# Two binder helices against the helical face of a hydrogenase maturation protease

The binder covers a mostly helical surface of an archaeal hydrogenase maturation protease. At its center are greasy and aromatic side chains, and around them lie acidic and basic ones, so a partner must fill a nonpolar patch while matching charges at its rim. Structures and binding outcomes alike are predictions by computer; nothing here was measured at the bench.

Target sequence: MRKILVFGNPYLEEDNLAFRLGEKLGKKGFRVEHCTKPDDLLNYELKDVLILDVAKGIDKVEVFDDIDSLEFSVIFSLHDFDLSYFLKLLKETGKVEKVNIIGIPQGYDEEKAVKEIQELIKGLV

Starting binder sequence: DDDDDDDDDDDERDYRLVLRMFAFARRRYPEVEDLYRRFESPSLEEEIEVIEEFIDYFEDNSPSPKLAEFFREVLDVVRERLRRRRRRQ

Backbone model:
């Protein structure tokens, strides 16, 4: 079972949705770890993890698996373009080629998100 | 594989890579802001010196040993290429 790396600030109401979803997923038996900064990624084998984060510019739960296509139109975390920027830096330096990011729309229903995340994980095998 | 233009492309790619690393680092570690500004200097000697100070800063002061290791690994390659250019001057 892959680890789920959850990004967000648990102390900011507008940026803690992914953290709350991680807690619900943990109660369902998923291996969840919370990350507060992009360099936390250096502690993991990124091909073996799923990243969970809130994203702007989407209206449904989606998977992003192409680091080069992380563009201005989809911004992960409300104030943190640093995650996308750091992932691009890691790819440029050969530390990662591909990663799976599950993006959650802002203000999305938590129970609906949990179900959709679980279905997406099943499809990823 | 005998294309001399590859050296110029490597220099530009290295410069942009270092700038990206500084830009990332200065947002979270404001103590490196002076190094970021100094790196935009055209002097090879200054660029090498700034890279060395950046590496040393993170090895001595970073709460993340893995981040310091990452910066050293990448910047050592760039630093050696700059030193080779200086020797050829």
């Amino acid at each position: 079972m892959r680890k789920i790396l959850v990004f967000g600030n648990p102390y900011l109401e507008e940026d803690n949705l992914a953290f709350r979803l991680g807690e619900k997923l943990g109660k369902k038996g998923f291996r969840v770890e919370h990350c507060t900064k992009p360099d936390d990624l250096l502690n993991y084998e990124l091909k073996d993890v799923l990243i969970l984060d809130v994203a702007k510019g989407i209206d449904k739960v989606e998977v992003f698996d192409d680091i080069d296509s992380l563009e201005f139109s989809v911004i992960f975390s409300l104030h943190d373009f640093d995650l996308s920027y750091f992932l691009k830096l890691l790819k440029e330096t050969g530390k990662v080629e591909k990663v799976n990011i599950i993006g959650i729309p802002q203000g999305y229903d938590e129970e609906k998100a949990v179900k959709e995340i679980q279905e997406l994980i099943k499809g990823l095998v | 594989d005998d294309d001399d233009d590859d050296d110029d492309d490597d220099d530009e790619r290295d410069y942009r890579l270092v700038l990206r690393m500084f830009a990332f680092a200065r947002r979270r570690y404001p103590e490196v802001e002076d190094l970021y500004r100094r790196f935009e200097s055209p002097s090879l000697e200054e660029e090498i010196e700034v890279i060395e100070e950046f590496i040393d800063y993170f090895e001595d002061n970073s709460p993340s040993p893995k981040l310091a290791e990452f910066f050293r690994e990448v910047l050592d390659v760039v630093r050696e290429r700059l030193r080779r250019r200086r020797r050829r001057q």

The starting binder, a small helical protein, touches the target with its first and fourth helices. On helix 1, Leu17, Arg20, Met21, Phe24, Arg27 and Arg28 run along the target's Glu92, Tyr85, Leu89, Phe86, Asp82 and Asp39. On helix 4, Leu67 and Phe70 cover the target's Leu42, Phe86, Leu89 and Leu90, while Glu73 forms a salt bridge with the target's Lys95. This design was the first lead.

## Phe24Ile/Arg27Tyr/Phe70Met

This step changed two helix 1 residues and one on helix 4, and was predicted to impair binding. In the lead, binder Phe24 lay against target Pro38, Asp82 and Phe86, Arg27 paired with target Asp82, and Phe70 covered target Phe86, Leu89 and Leu90. The new model was too uncertain to read contacts from. Losing two aromatic rings and a positive charge facing an acid probably hurt, though the shares cannot be separated. The lead stayed.

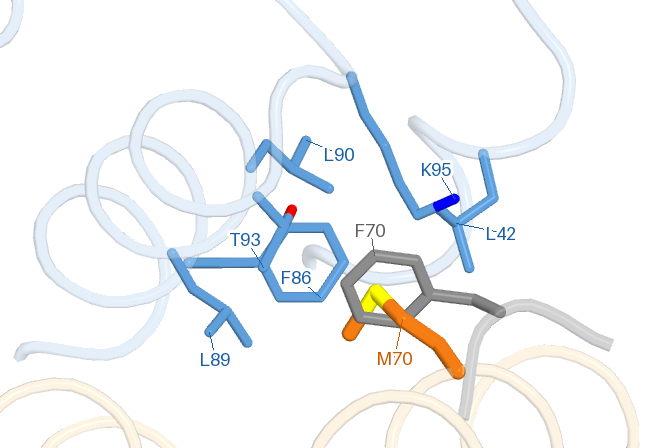
Binder Phe70Met, old side chain gray and new one orange, beside target Leu42, Phe86, Leu89, Leu90, Thr93 and Lys95 in blue. In every panel, a dashed line is a polar contact in that particular model; the text goes by what most predictions agree on, which may be fewer bonds.

## Leu17Tyr/Arg20Phe/Leu67Arg

Two helix 1 replacements were joined by one on helix 4, and the calculation strongly disfavored the set. Binder Leu17 had rested on target Glu92 and Thr93, Arg20 had paired with target Glu92, and Leu67 had sat among target Asp39, Leu42 and Phe86. No reliable placement emerged. One likely cause is the charged Arg67 facing nonpolar Leu42 and Phe86, but the other two replacements may share the blame. The lead was unchanged.

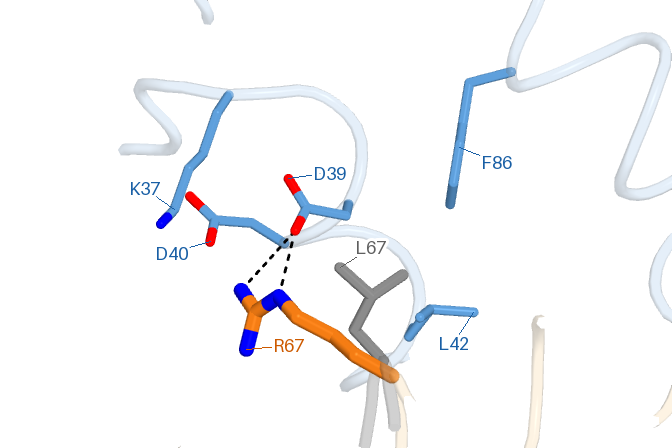
Binder Leu67Arg, near target Lys37, Asp39, Asp40, Leu42 and Phe86.

## Leu17Ile/Phe24Tyr/Val77Lys

Two conservative helix 1 replacements came with a lysine on helix 4, and together they were predicted to improve binding. Ile17 kept the contacts of Leu17 with target Glu92 and Thr93. Tyr24 still lay against target Pro38, Asp82 and Phe86, and its side chain added hydrogen bonds to target Asp39, both backbone and side chain. Residue 77 had no steady target contact before or after. The tyrosine's added polar group is the likeliest source of the gain, although it was not tested alone. All three replacements entered the current lead.

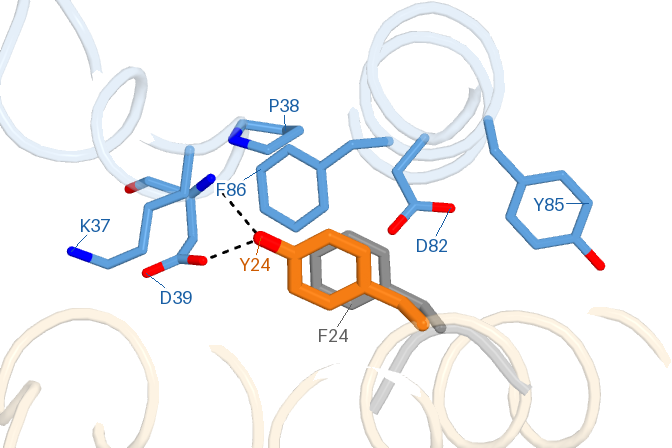
Binder Phe24Tyr, with target Lys37, Pro38, Asp39, Asp82, Tyr85 and Phe86.

## Tyr24Ile/Arg28Tyr

Both replacements were on helix 1, and the pair was predicted to be deleterious. Ile24 touched target Phe86 and Leu89 but lost Pro38, Asp82 and the hydrogen bonds to Asp39. Tyr28 lay on target Lys37 and Pro38, giving up the salt bridges of Arg28 with target Asp80 and Asp82. Binder Arg27 also lost its salt bridge with Asp82, while Arg20 gained contact with target Leu89. The new nonpolar contacts apparently did not repay the lost polar ones. The lead stood.

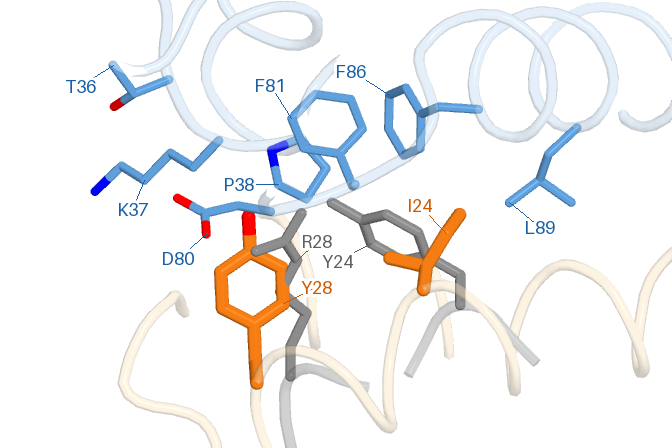
Binder Tyr24Ile and Arg28Tyr, around target Thr36, Lys37, Pro38, Asp80, Phe81, Phe86 and Leu89.

## Arg20Asp/Leu67Lys

One replacement fell on each contacting helix, and binding was predicted to be severely impaired. Binder Arg20 had lain against target Tyr85, and Leu67 against target Asp39, Leu42 and Phe86. The resulting model gave no dependable contacts. Lysine could in principle attract Asp39, but its charge suits the neighboring Leu42 and Phe86 poorly, a plausible reason for the loss. Asp20 may have contributed too. The lead did not change.

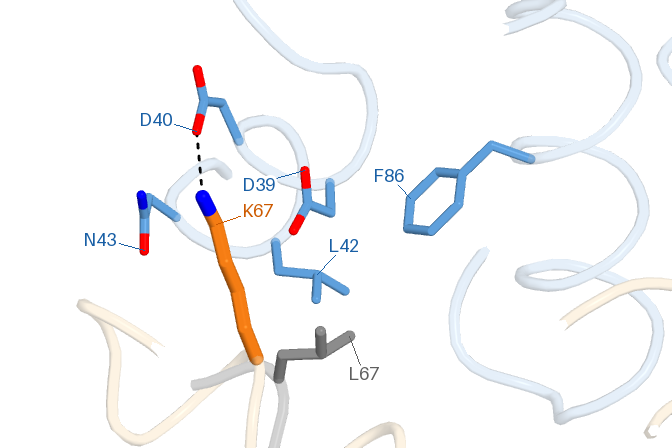
Binder Leu67Lys, facing target Asp39, Asp40, Leu42, Asn43 and Phe86.

## Arg27Met/Leu67Arg

This pair, again split between helices 1 and 4, was strongly disfavored by the calculation. Binder Arg27 had both packed against target Asp82 and formed a salt bridge with it; Leu67 had filled the space by target Asp39, Leu42 and Phe86. Contacts in the new model could not be trusted. Methionine cannot replace the charge pairing, and arginine is a poor match for a nonpolar pocket, so either change could be responsible. The lead carried on as before.

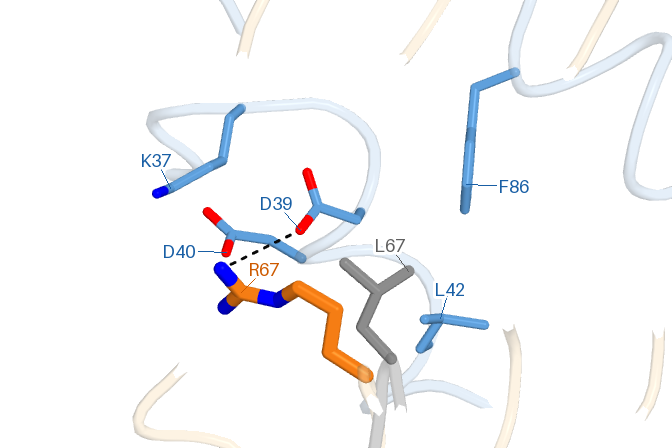
Binder Leu67Arg on the improved background, with target Lys37, Asp39, Asp40, Leu42 and Phe86.

## Ala23Leu/Glu73Ser

A larger nonpolar residue on helix 1 and a small polar one on helix 4 were together predicted to be neutral. Leu23 kept the contact of Ala23 with target Tyr85. Ser73 lost the salt bridge with target Lys95 and scarcely reached it. Elsewhere, binder Arg13 gained a hydrogen bond to the backbone of target Glu92, Arg20 met target Lys88, and Phe70 met target Phe86. These gains may have offset the lost salt bridge. With no clear advantage, the pair was not carried forward.

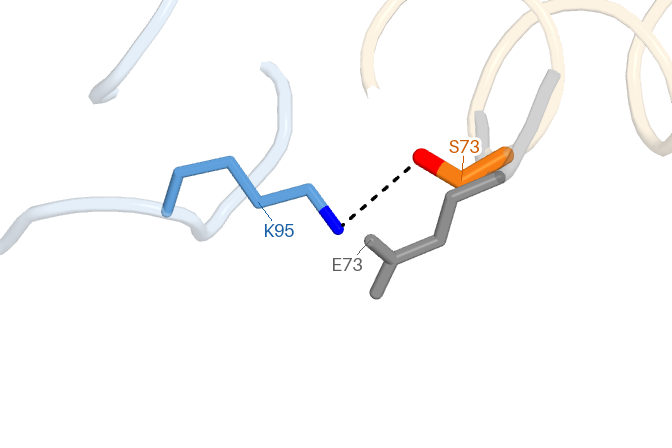
Binder Glu73Ser, opposite target Lys95.

## Arg16Ile/Arg20Tyr/Lys66Asn

With two helix 1 arginines and a helix 4 lysine replaced, binding was predicted to be far weaker. Tyr20 kept target Tyr85 and added Leu89, and Asn66 exchanged packing on target Leu42 and Asn43 for a hydrogen bond to Asn43. Ile16, however, lost both packing and a salt bridge with target Glu92. That missing charge pair is a reasonable suspect, although the three changes were not separated. The lead remained in place.

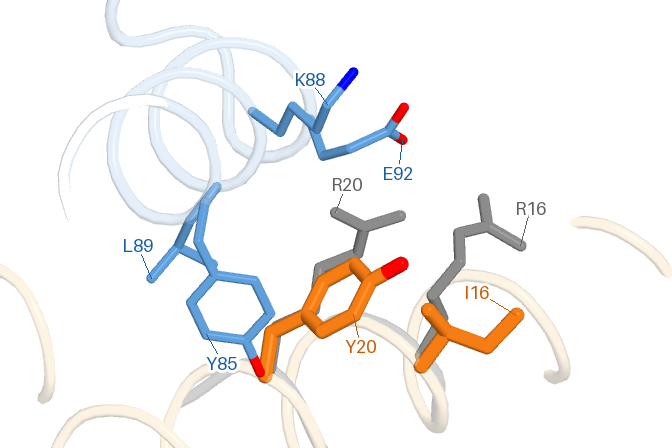
Binder Arg16Ile and Arg20Tyr, near target Tyr85, Lys88, Leu89 and Glu92.

## Arg20Met/Pro42Ala

A helix 1 replacement at the interface and a loop replacement away from it were favored by the calculation. Arg20 had touched only target Tyr85, whereas Met20 lay against Tyr85, Lys88, Leu89 and Glu92. Residue 42 of the binder had no steady target contact in either form. A long, uncharged side chain probably suits this largely nonpolar stretch better than arginine, though a contribution from Ala42 cannot be excluded. Both replacements joined the current lead.

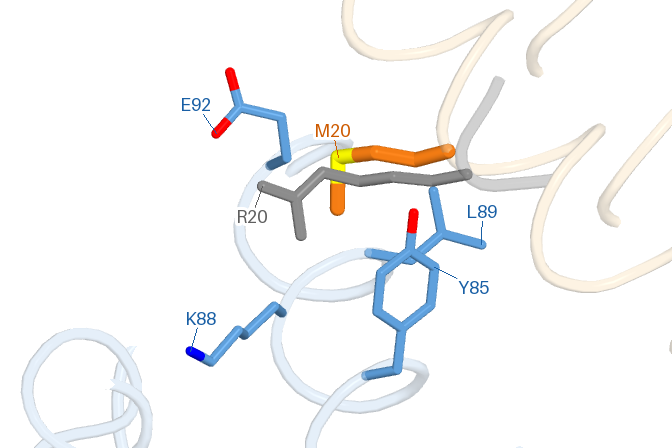
Binder Arg20Met, against target Tyr85, Lys88, Leu89 and Glu92.

## Val18Gly/Arg28Asp/Asp56Ala

Two replacements on helix 1 and one on helix 3 were predicted to be highly deleterious as a set. Binder residues 18 and 56 made no steady target contact before or after. Arg28 had formed a salt bridge with target Asp82; Asp28 made no steady contact. Placing a negative charge near that acid likely produced repulsion where there had been attraction. Gly18 might also have mattered, since glycine tends to loosen helices. The lead was kept.

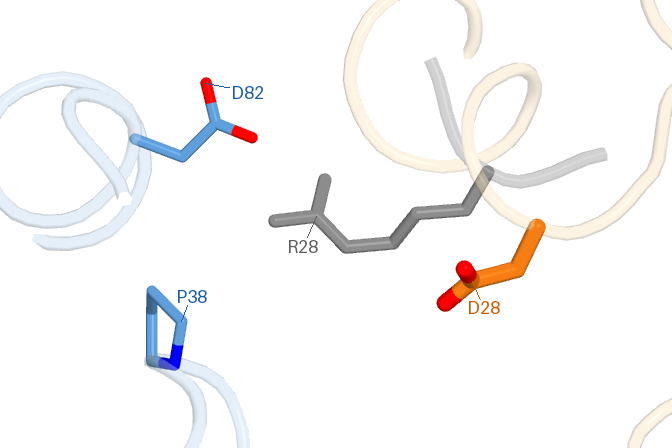
Binder Arg28Asp, beside target Pro38 and Asp82.

## Arg13Lys/Phe39Tyr/Pro63Gly

One replacement each in helix 1, helix 2 and a loop gave a set predicted to be beneficial. The contacts do not explain why. Arg13 had made a hydrogen bond to the backbone of target Glu92, while Lys13 only grazed that residue. Binder residues 39 and 63 had no steady target contact in either version. Any benefit may lie in the binder itself, but that is unproven. All three replacements became part of the lead.

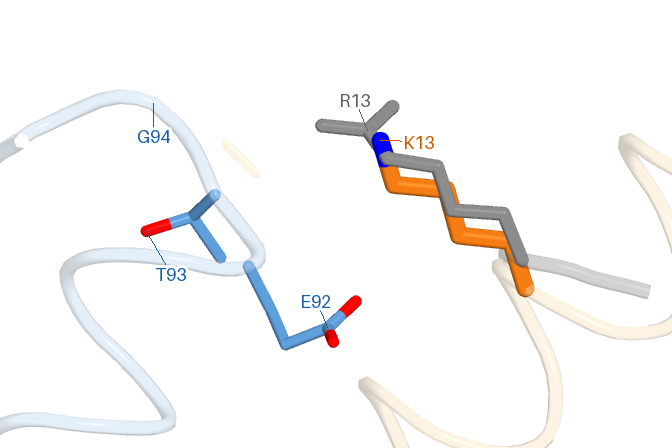
Binder Arg13Lys, by target Glu92, Thr93 and Gly94.

## Glu12Arg/Ala23Val/Asp56Ala

These replacements, two on helix 1 and one on helix 3, made no appreciable difference to predicted binding. Val23 kept the contact of Ala23 with target Tyr85, and binder residues 12 and 56 stayed clear of the target throughout. The unchanged contacts fit the flat result. The lead was retained.

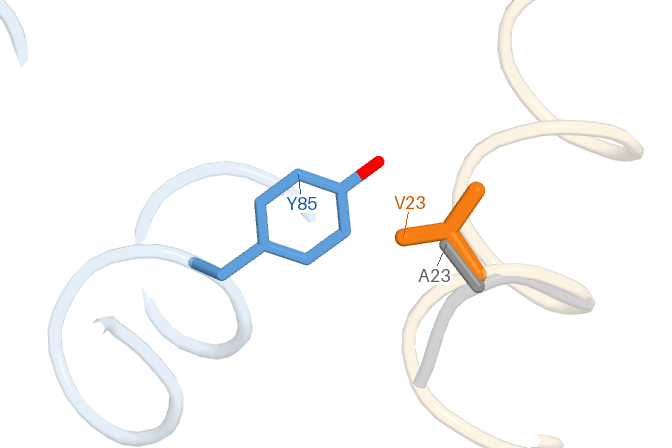
Binder Ala23Val, next to target Tyr85.

## Lys13Arg/Tyr24Lys/Tyr29Lys

Two helix 1 residues and a neighboring loop residue were replaced, and the calculation heavily disfavored the result. Tyr24 had packed on target Pro38, Asp39 and Phe86 and hydrogen-bonded to Asp39; Lys13 and Tyr29 had only marginal contacts, with target Glu92 and Asp39 respectively. The new model offered no trustworthy contacts. Lysine at 24 lacks the aromatic ring that met Pro38 and Phe86, a likely but not isolated cause. The lead held.

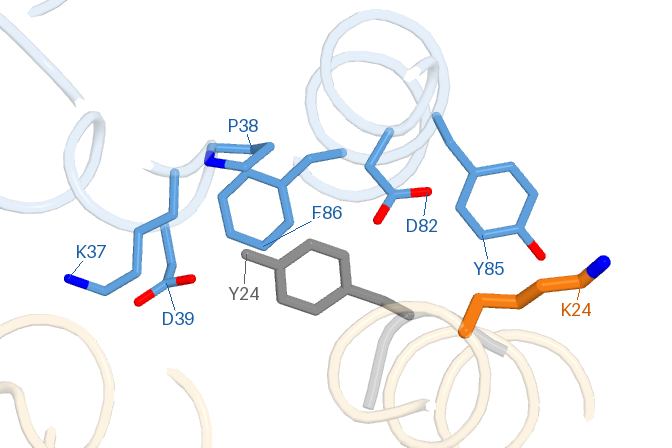
Binder Tyr24Lys, laid onto the earlier design's pose, near target Lys37, Pro38, Asp39, Asp82, Tyr85 and Phe86.

## Leu19Gln/Phe70Arg/Glu73Tyr

One helix 1 replacement and two on helix 4 were predicted to impair binding greatly. Phe70 had covered target Leu42, Leu89, Leu90, Thr93 and Lys95, Glu73 had formed a salt bridge with Lys95, and Leu19 had made slight contact with target Tyr85. No clear placement survived. Arg70 would bring positive charge to a nonpolar patch bordered by Lys95, which probably counted against it, but the set does not isolate this effect. The lead was untouched.

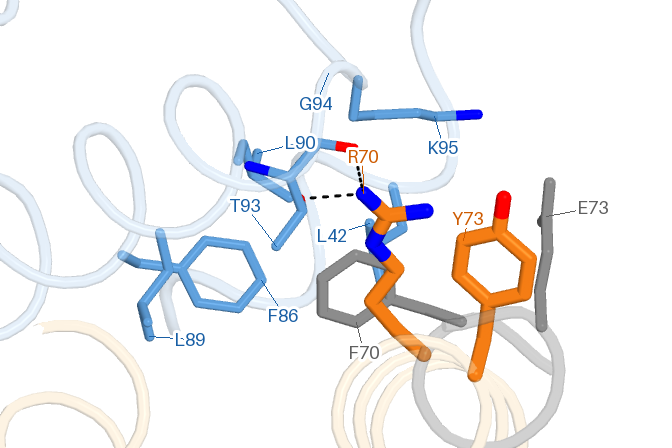
Binder Phe70Arg and Glu73Tyr, with target Leu42, Phe86, Leu89, Leu90, Thr93, Gly94 and Lys95.

## Ala23Val/Arg85Ala

A replacement on helix 1 and another on helix 4 were, as a pair, predicted to be neutral. Val23 again kept contact with target Tyr85, and binder residue 85 had no steady target contact in either form. Little changed at the interface, in line with the outcome. Neither replacement was adopted.

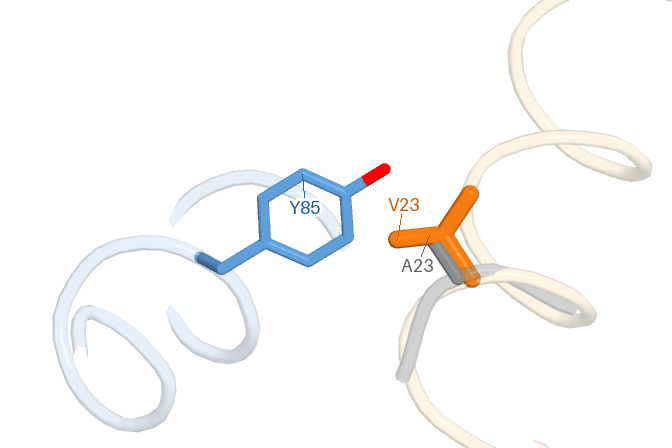
Binder Ala23Val in the pairing with Arg85Ala, beside target Tyr85.

## Arg16Tyr/Glu73Ile

Here a charged residue was replaced on each contacting helix, and predicted binding fell sharply. Arg16 had formed a salt bridge with target Glu92, which Tyr16 only grazed. Ile73 lost the salt bridge of Glu73 with target Lys95, and binder Phe70 lost its contact with Lys95 as well. Removing charge pairs at both ends is the probable reason, with the two shares unresolved. The lead stayed as it was.

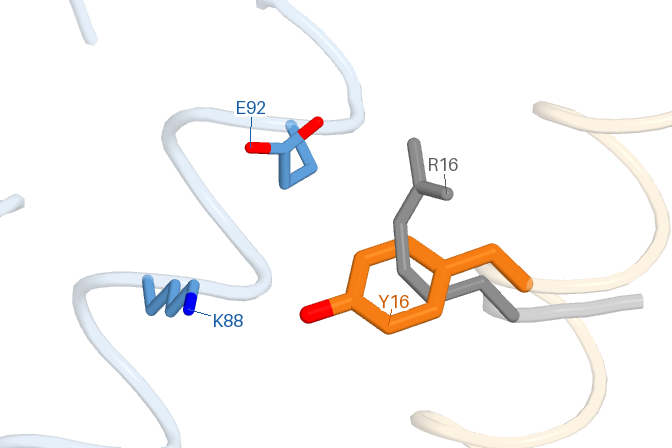
Binder Arg16Tyr, near target Lys88 and Glu92.

## The overall best design

The best design was the lead set by Arg13Lys/Phe39Tyr/Pro63Gly, which also carries Leu17Ile, Phe24Tyr, Val77Lys, Arg20Met and Pro42Ala. It is predicted to bind far better than the starting design.

Final binder sequence: DDDDDDDDDDDEKDYRIVLMMFAYARRRYPEVEDLYRRYESASLEEEIEVIEEFIDYFEDNSGSPKLAEFFREVLDKVRERLRRRRRRQ

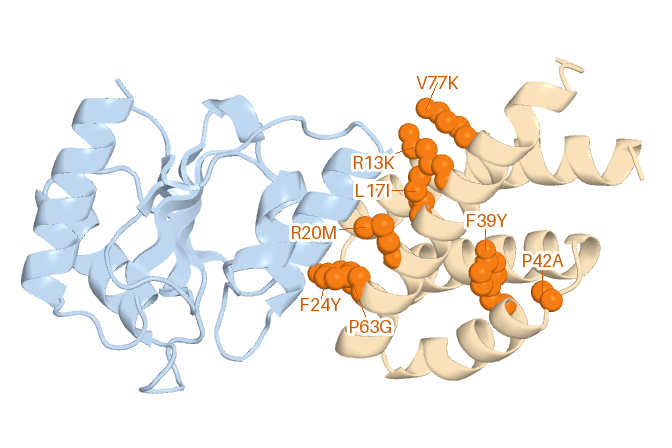
The whole final complex, target pale blue and binder pale orange, with side chains that differ from the start shown as orange spheres.

## What this target wants from a binder

The predictions favor a nonpolar core with charges matched around it. On helix 4, Leu67 and Phe70 fill the patch around target Leu42, Phe86, Leu89 and Leu90. Every set placing a charge at 67 did badly, as did those with Met or Arg at 70, always alongside other changes. On helix 1, position 20 appears to want a flexible nonpolar side chain such as methionine, and position 24 an aromatic one that can also hydrogen-bond to target Asp39, as tyrosine does.

At the rim, arginines at 27 and 28 answer target Asp80 and Asp82, and Arg16 answers Glu92. Sets that removed these charges lost ground, and an acid at 28 is best avoided. The salt bridge from Glu73 to target Lys95 seems less essential, since serine there was tolerated alongside Ala23Leu. Position 23 accepted alanine, valine or leucine against target Tyr85. The gain that came with Lys13, Tyr39 and Gly63 remains unexplained, so it is better treated as a lead to test than as a rule.